Fitting a Minibinder to a Bordetella Secretion Chaperone

The surface covered by the binder is largely helical and nonpolar, rich in alanine, leucine, valine and methionine, with polar and charged side chains among them. It belongs to a Bordetella type III secretion system chaperone of the CesD/SycD/LcrH family.

The target sequence, which may be one domain of the protein: MAAPCRGIPGAEAVMGLARGILESGRPLGDALGIAGDDRTALYAVAYELYANKRYDMAQHLFAQLVLYDHQDPRYMKGLAAATQMLGDHEQAVRMYTVAALMDIGDPAVVMHAGDCFRQMGRRAKAIESFDLARAMCSRPEHQEVKRRCEAVLAELRRSA

The starting minibinder, of 63 residues: MTWEEKLEKILEKQTSLFDILVISALIYEVRKIEKNPNSKKYKQAKKYFDDFLNELLEEVEKQ

The predicted pose of the binder on its target:
């Protein structure tokens, strides 16, 4: 591995970081001196940038946060959302899938993946995602997600 | 194949440095979940992740 990447220094560093993540489970930010409080502050900035439609800057900060702490689902969710708003729906689906595994009980993440499939014209996959998200809506705070999933499903199934 | 094995195959096909890091992080999470297949977490993940991961692997292998 190391020898084939000798002419690409960034690739070796990335593979080393990936191996560290796979072996340790510890936030990389702790090793770099970016403590939990610092990550919370960075998250607030990224969230505000997203809210002000600075999706490119928000995406960059959320990506940094994901690298600093791969176990906090908020960071991957924010990254996926910013990526979606920039129009990269394939990447956003991948990121939402990771986020869904990190926070299994959140139907909104699965619904947003469905939105990405819909925006890509992949109707069957969109239906699967919205149907699953709807089925996950078992609590009162999921009511808005549930209503939206039902509305979109009715629309998608009529257009078949 | 386990979810981890599928993700390792997907990882082998990635050229984006960010995608490599994201999939590596996902392998860590999946490894923990697959250790405890009777857990509530595993059962919930299986409802949506199994087929999604199979399809992603198929898409990557076409490339």
């Amino acid at each position: 591995m190391a020898a084939p990447c000798r002419g690409i220094p960034g690739a070796e560093a990335v593979m080393g970081l990936a191996r560290g993540i796979l072996e340790s489970g510890r936030p990389l930010g702790d090793a770099l001196g970016i403590a939990g409080d610092d990550r919370t502050a960075l998250y607030a900035v990224a969230y505000e940038l997203y809210a002000n439609k600075r999706y490119d800057m928000a995406q960059h900060l959320f990506a940094q946060l994901v690298l600093y702490d791969h176990q906090d689902p908020r960071y991957m969710k924010g990254l996926a959302a910013a990526t979606q708003m920039l129009g990269d729906h394939e990447q956003a689906v991948r990121m939402y899938t990771v986020a869904a595994l990190m926070d299994i009980g959140d139907p909104a993440v699965v619904m947003h993946a469905g939105d990405c499939f819909r925006q890509m014209g992949r109707r069957a996959k969109a239906i699967e995602s919205f149907d699953l998200a709807r089925a996950m809506c078992s609590r009162p705070e999921h009511q808005e997600v549930k209503r939206r999933c039902e509305a979109v499903l009715a629309e998608l199934r009529r257009s078949a | 194949m386990t979810w981890e094995e599928k993700l390792e195959k997907i990882l082998e096909k990635q050229t984006s440095l960010f995608d490599i890091l994201v999939i590596s992080a996902l392998i860590y999470e999946v490894r923990k979940i697959e250790k405890n297949p009777n857990s509530k977490k595993y059962k919930q993940a299986k409802k949506y992740f199994d087929d999604f991961l199979n399809e992603l692997l198929e898409e990557v292998e076409k490339q």

The binder's second helix lies against target residues including Ala18, Leu22, Ala63, Leu67 and Val98, while its third helix covers target Thr97, Ala100, Leu101, Ile104 and Leu132. All structures here are computed, and every statement about binding is a prediction from the modelled interface, not a measurement. Each round makes one mutation in the working design, the best binder so far, and is judged against it.

Round 1. For Phe18 to Asn, the predicted change in binding is negligible. The phenylalanine, on helix 2, rests against target Ala63 and Leu79, whereas asparagine only brushes target Gln59, Ala63, Gln91 and Met95. Binder Val22 trades target Met76 for Arg94 and Met95, which may help offset the missing ring. Phe18 stays.

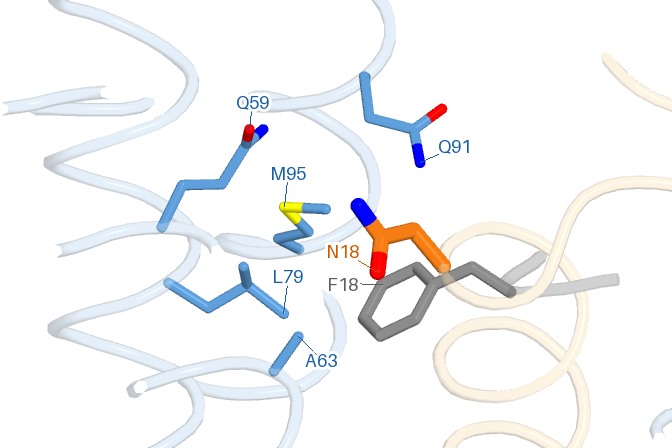
Binder Phe18 to Asn, with the old side chain gray, the new one orange, and target Gln59, Ala63, Leu79, Gln91 and Met95 blue. In every panel, a dashed line is a polar contact in that particular model; a bond that most other predictions lack is treated as absent in the text.

Round 2. The Ser24 to Val variant is predicted to keep its affinity. On helix 2, valine retains serine's contact with target Ala18 but exchanges target Leu22 for His70 as the binder shifts. Contacts elsewhere are both made and broken, apparently in balance, and Ser24 remains.

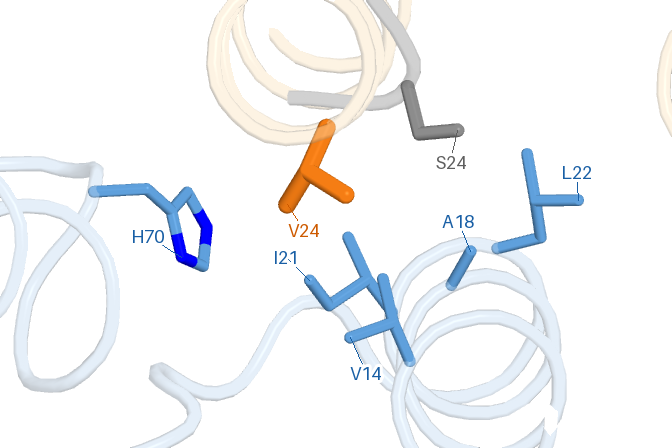
Binder Ser24 to Val near target Ala18, Leu22 and His70.

Round 3. With Phe49 changed to Ile, the modelled complex holds together much as before. On helix 3, the ring spans target Thr97 and Leu101, while isoleucine reaches only Leu101. A smaller hydrophobic group seems adequate, but the working design keeps Phe49.

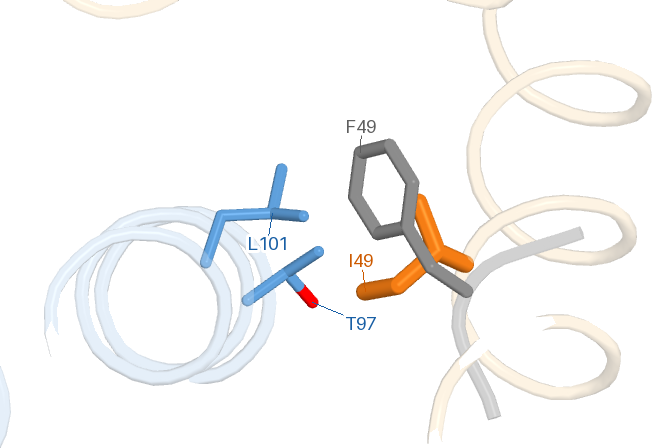
Binder Phe49 to Ile beside target Thr97 and Leu101.

Round 4. Once Phe18 is mutated to Tyr, the binder is expected to grip about as tightly as the working design. Tyrosine keeps target Ala63, leaves Leu79, meets Gln59 and Met95, and hydrogen-bonds to His60. The new bond may only repay the cost of taking a hydroxyl out of water. The mutation is set aside.

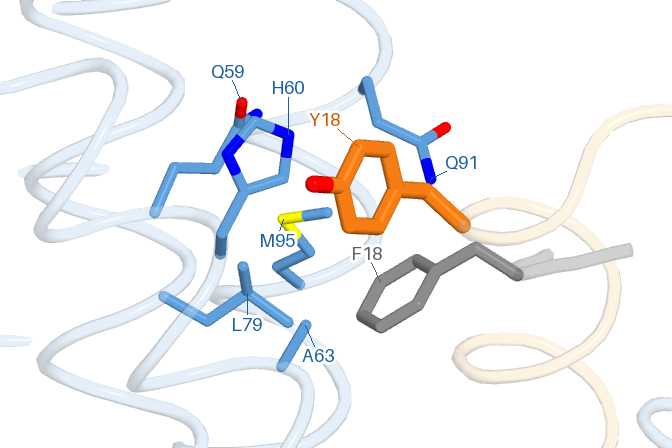
Binder Phe18 to Tyr among target Gln59, His60, Ala63, Leu79 and Met95.

Round 5. Carrying Glu55 to Gln, the binder is predicted to bind less readily. The glutamate on helix 3 grazes target Arg122, and the mutant cannot be placed reliably on the target. Opposite charges attract even without close packing, so neutralizing this one may remove a useful pull. Glu55 stays.

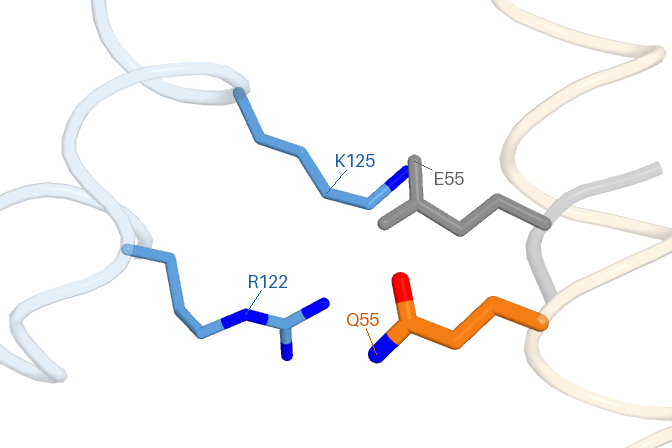
Binder Glu55 to Gln near target Arg122 and Lys125.

Round 6. For Phe18 to Gly, the predicted change in binding is a decrease. No side chain remains to meet target Ala63 and Leu79, and the binding geometry becomes uncertain. Since asparagine is tolerated, losing the ring is an unlikely explanation by itself. Glycine may leave too large a gap or loosen helix 2, and it is rejected.

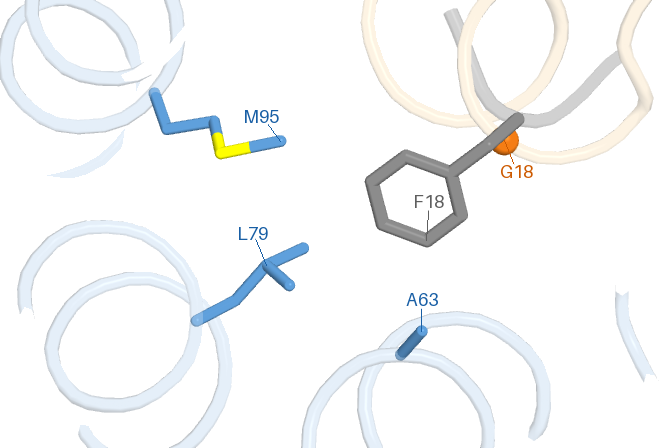
Binder Phe18 to Gly with target Ala63, Leu79 and Met95.

Round 7. The Leu26 to Glu variant loses a great deal of predicted affinity. Leucine on helix 2 sits against target Val98 and Leu101, while the mutant yields no dependable arrangement. The likely cause is the cost of burying a carboxylate against hydrocarbon, which cannot replace its hydrogen bonds to water. Leu26 is retained.

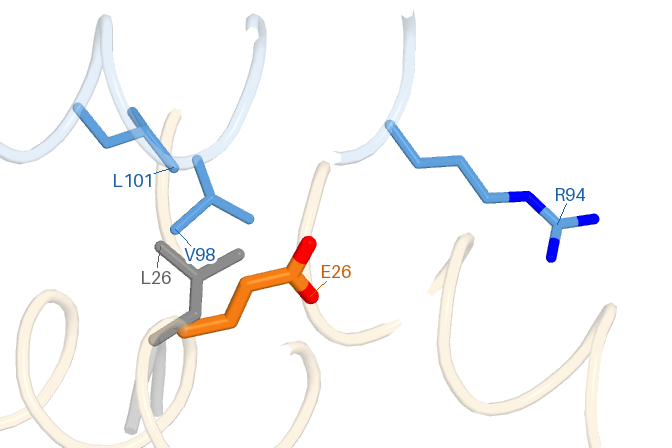
Binder Leu26 to Glu facing target Arg94, Val98 and Leu101.

Round 8. With Ser24 changed to Leu, the computed complex is about as stable as before. Leucine keeps target Ala18 and reaches target Leu17 and Ile21 in place of Leu22. The binder moves, however, and its Leu26 parts from target Leu101, one of the losses that may cancel the new packing. Serine stays.

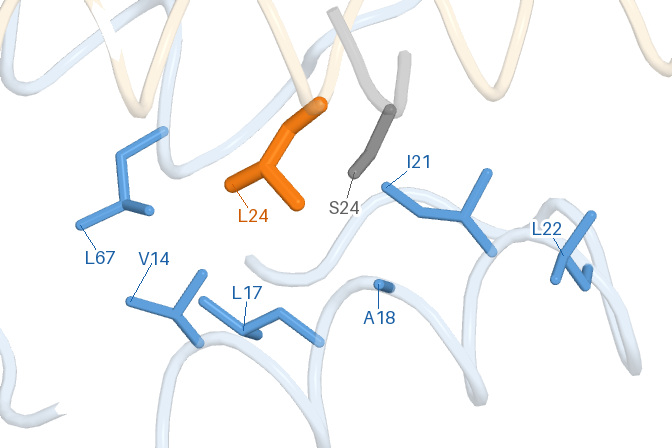
Binder Ser24 to Leu among target Leu17, Ala18, Ile21 and Leu22.

Round 9. Once Lys32 is mutated to Ser, the binder is expected to grip more loosely than the working design. This helix 2 lysine has no lasting contact with the target, and the mutant's placement is uncertain, so the contacts do not explain the loss. Lys32 remains.

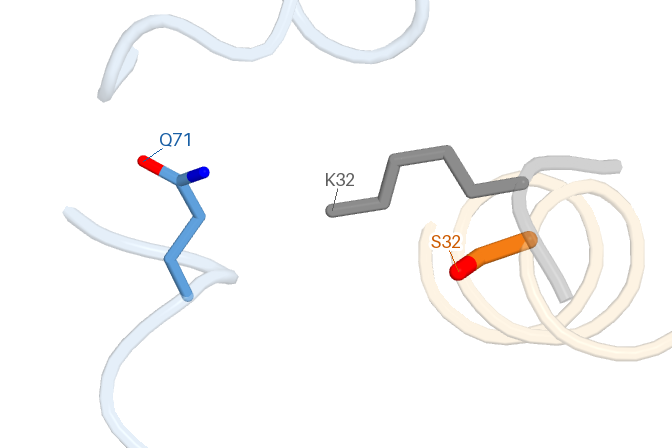
Binder Lys32 to Ser with target Gln71.

Round 10. Bearing Arg31 to Phe, the binder is predicted to engage the target less readily. Arginine on helix 2 donates a hydrogen bond to the backbone of target Leu22. Phenylalanine's side chain cannot, which may be why no convincing bound structure emerges. Arg31 is kept.

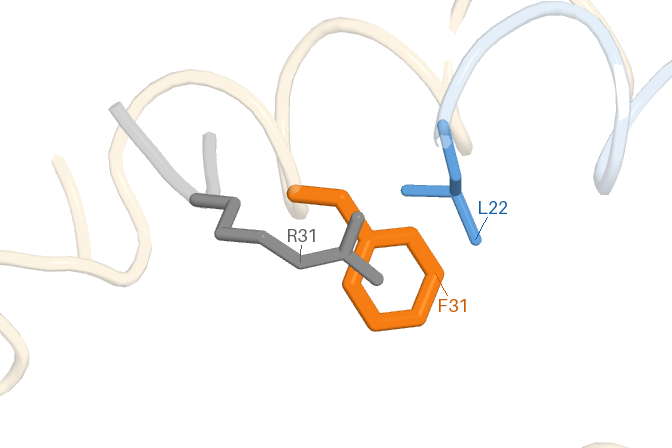
Binder Arg31 to Phe beside target Leu22.

Round 11. For Lys32 to Asn, the computed effect on binding is essentially nil. Neither side chain contacts the target consistently. The positive charge therefore seems dispensable, and the result with serine remains unexplained. The working design is unchanged.

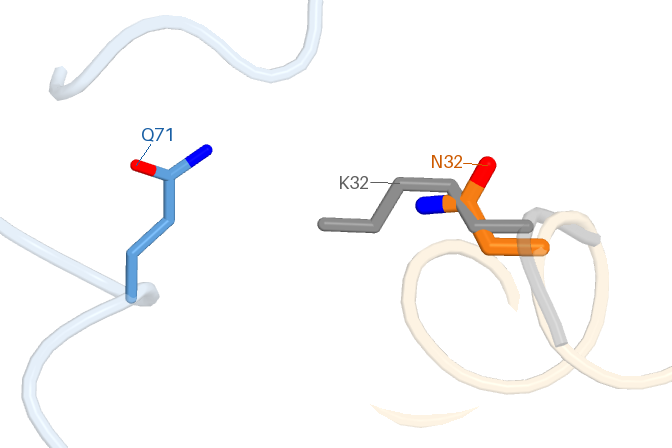
Binder Lys32 to Asn with target Gln71.

Round 12. The Leu21 to Met variant retains its predicted affinity. Methionine on helix 2 preserves the packing against target Ala18 and Leu67 but gives up target Leu17. One hydrophobic side chain appears to substitute for another of similar size, and Leu21 stays.

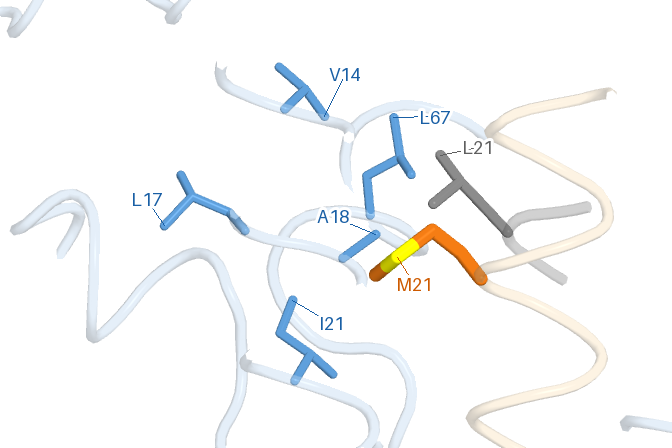
Binder Leu21 to Met among target Leu17, Ala18 and Leu67.

Round 13. With Ser24 changed to Met, the modelled complex keeps roughly its former strength. Methionine touches target Ala18 but not Leu22, and the binder again shifts. Each larger side chain tried here seems to redistribute contacts without a net benefit, so serine remains.

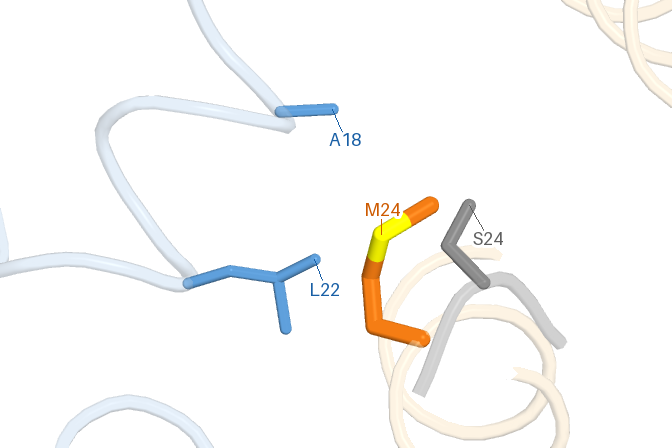
Binder Ser24 to Met beside target Ala18 and Leu22.

Round 14. Once Tyr48 is mutated to Trp, the binder is expected to grip more tightly than the working design. Tyrosine on helix 3 contacts target Ala100 and Leu132 and hydrogen-bonds to the Ala100 backbone. Tryptophan spreads across target Thr97, Val110, Ala113, Ser129 and Leu132, bonding to Ser129 instead. Its larger ring probably fills this mostly nonpolar site better while still satisfying a polar partner. Trp48 enters the working design.

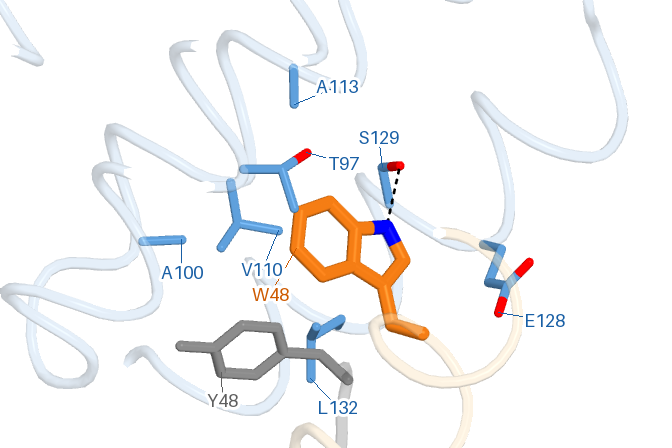
Binder Tyr48 to Trp among target Thr97, Ala100, Val110, Ala113, Ser129 and Leu132.

Round 15. Carrying Leu17 to Val, the binder is predicted to bind more readily. In the working design, this helix 2 leucine lies against target Met15, whereas valine meets target Val14. Binder Ile33 and Phe49 also reach target Ile104, although binder Ile20 leaves target Arg19. The shorter side chain may let the helices settle more favorably. Val17 is carried forward with Trp48.

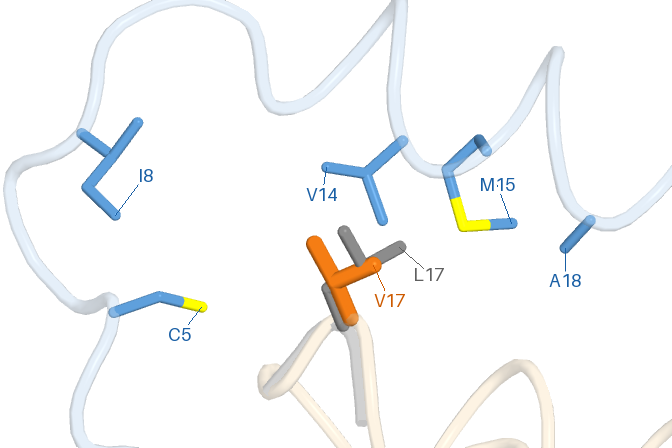
Binder Leu17 to Val near target Ile8, Val14 and Met15.

Round 16. For Ala25 to Ser, the predicted change in binding is an increase. Alanine on helix 2 rests on target His70, while serine only skims target Val66, Met76, Val98 and Met102. The binder repositions, so that its Glu8 forms a salt bridge with target Arg19 and its Leu11 leans on the same residue, though its Phe18 loses target Val66 and Leu67. The benefit may come from this engagement of helix 1 more than from serine's own contacts. Ser25 joins Val17 and Trp48.

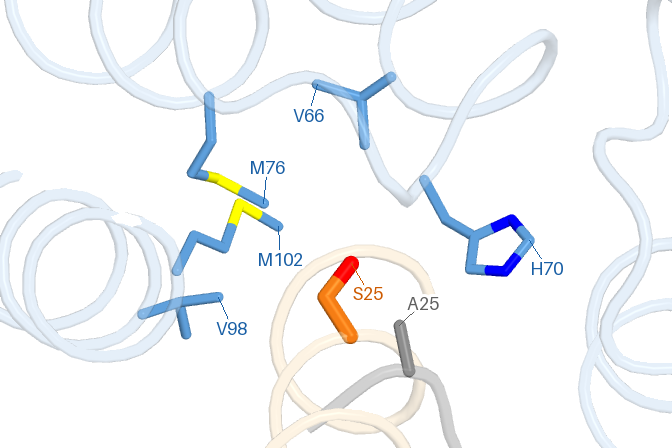
Binder Ala25 to Ser among target Val66, His70, Met76, Val98 and Met102.

Round 17. The Tyr28 to Phe variant is computed to keep its affinity. Tyrosine on helix 2 contacts target His70 and Gln71 and hydrogen-bonds to the latter. Phenylalanine keeps His70 and meets target Leu22 and Gly25, packing that may compensate for the lost bond. Tyr28 stays.

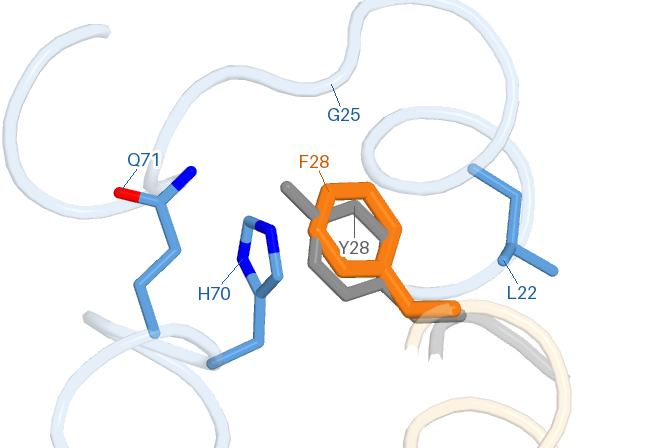
Binder Tyr28 to Phe near target Leu22, Gly25, His70 and Gln71.

Round 18. With Ala45 changed to Leu, the modelled complex weakens. Alanine on helix 3 fits against target Leu132, but leucine meets target Ile104 instead. Binder Glu8 loses its salt bridge to target Arg19, and binder Leu11 leaves target Met15, suggesting that the added bulk disturbs the seating of helix 1. Ala45 is retained.

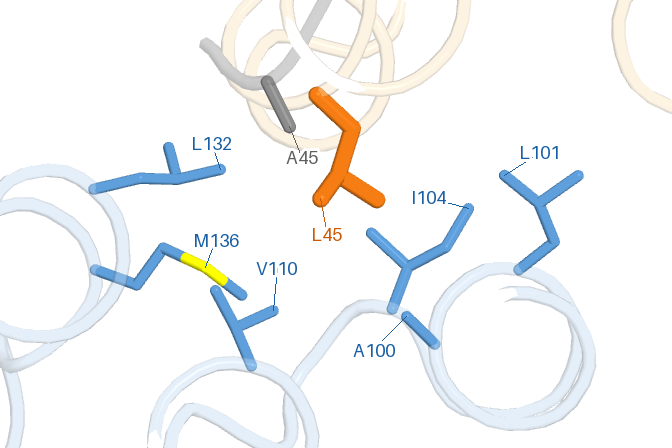
Binder Ala45 to Leu among target Ala100, Ile104, Leu132 and Met136.

The best design combines Tyr48 to Trp, Leu17 to Val and Ala25 to Ser. Its interface is modelled with confidence, and it is predicted to bind far better than the starting design.

Its sequence: MTWEEKLEKILEKQTSVFDILVISSLIYEVRKIEKNPNSKKYKQAKKWFDDFLNELLEEVEKQ

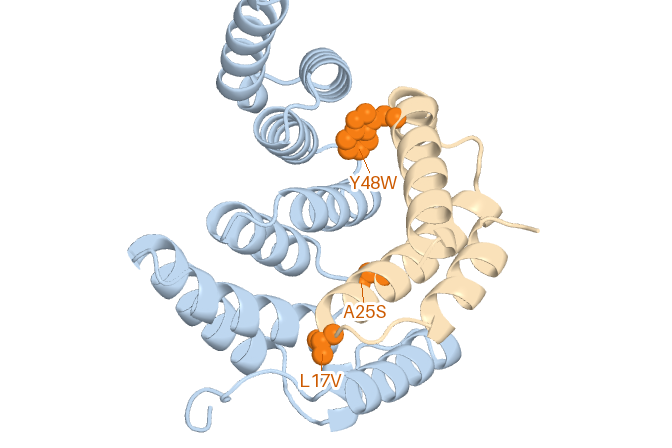
The final complex, with the target pale blue, the binder pale orange, and the mutated binder side chains Val17, Ser25 and Trp48 as orange spheres.

Against this target, the predictions favor a broad hydrophobic face on helices 2 and 3. Helix 3 does best with tryptophan at 48, reaching target Val110, Ala113 and Ser129, beside a small residue at 45 and either phenylalanine or isoleucine at 49. Helix 2 is suited by a nonpolar residue at 26 over target Val98, leucine or methionine at 21, and an aromatic ring at 28. Valine at 17 and serine at 25 are preferred, apparently for how they seat the whole binder. Positions 18 and 24 accept varied side chains without a predicted gain.

Around this face, the models favor polar partners: binder Arg31 for the backbone of target Leu22, binder Glu55 for target Arg122, and probably binder Glu8 for target Arg19, although no mutation tests Glu8 directly. They argue most strongly against a negative charge at binder position 26, and also against glycine at 18, phenylalanine at 31, serine at 32, added bulk at 45 and loss of the charge at 55.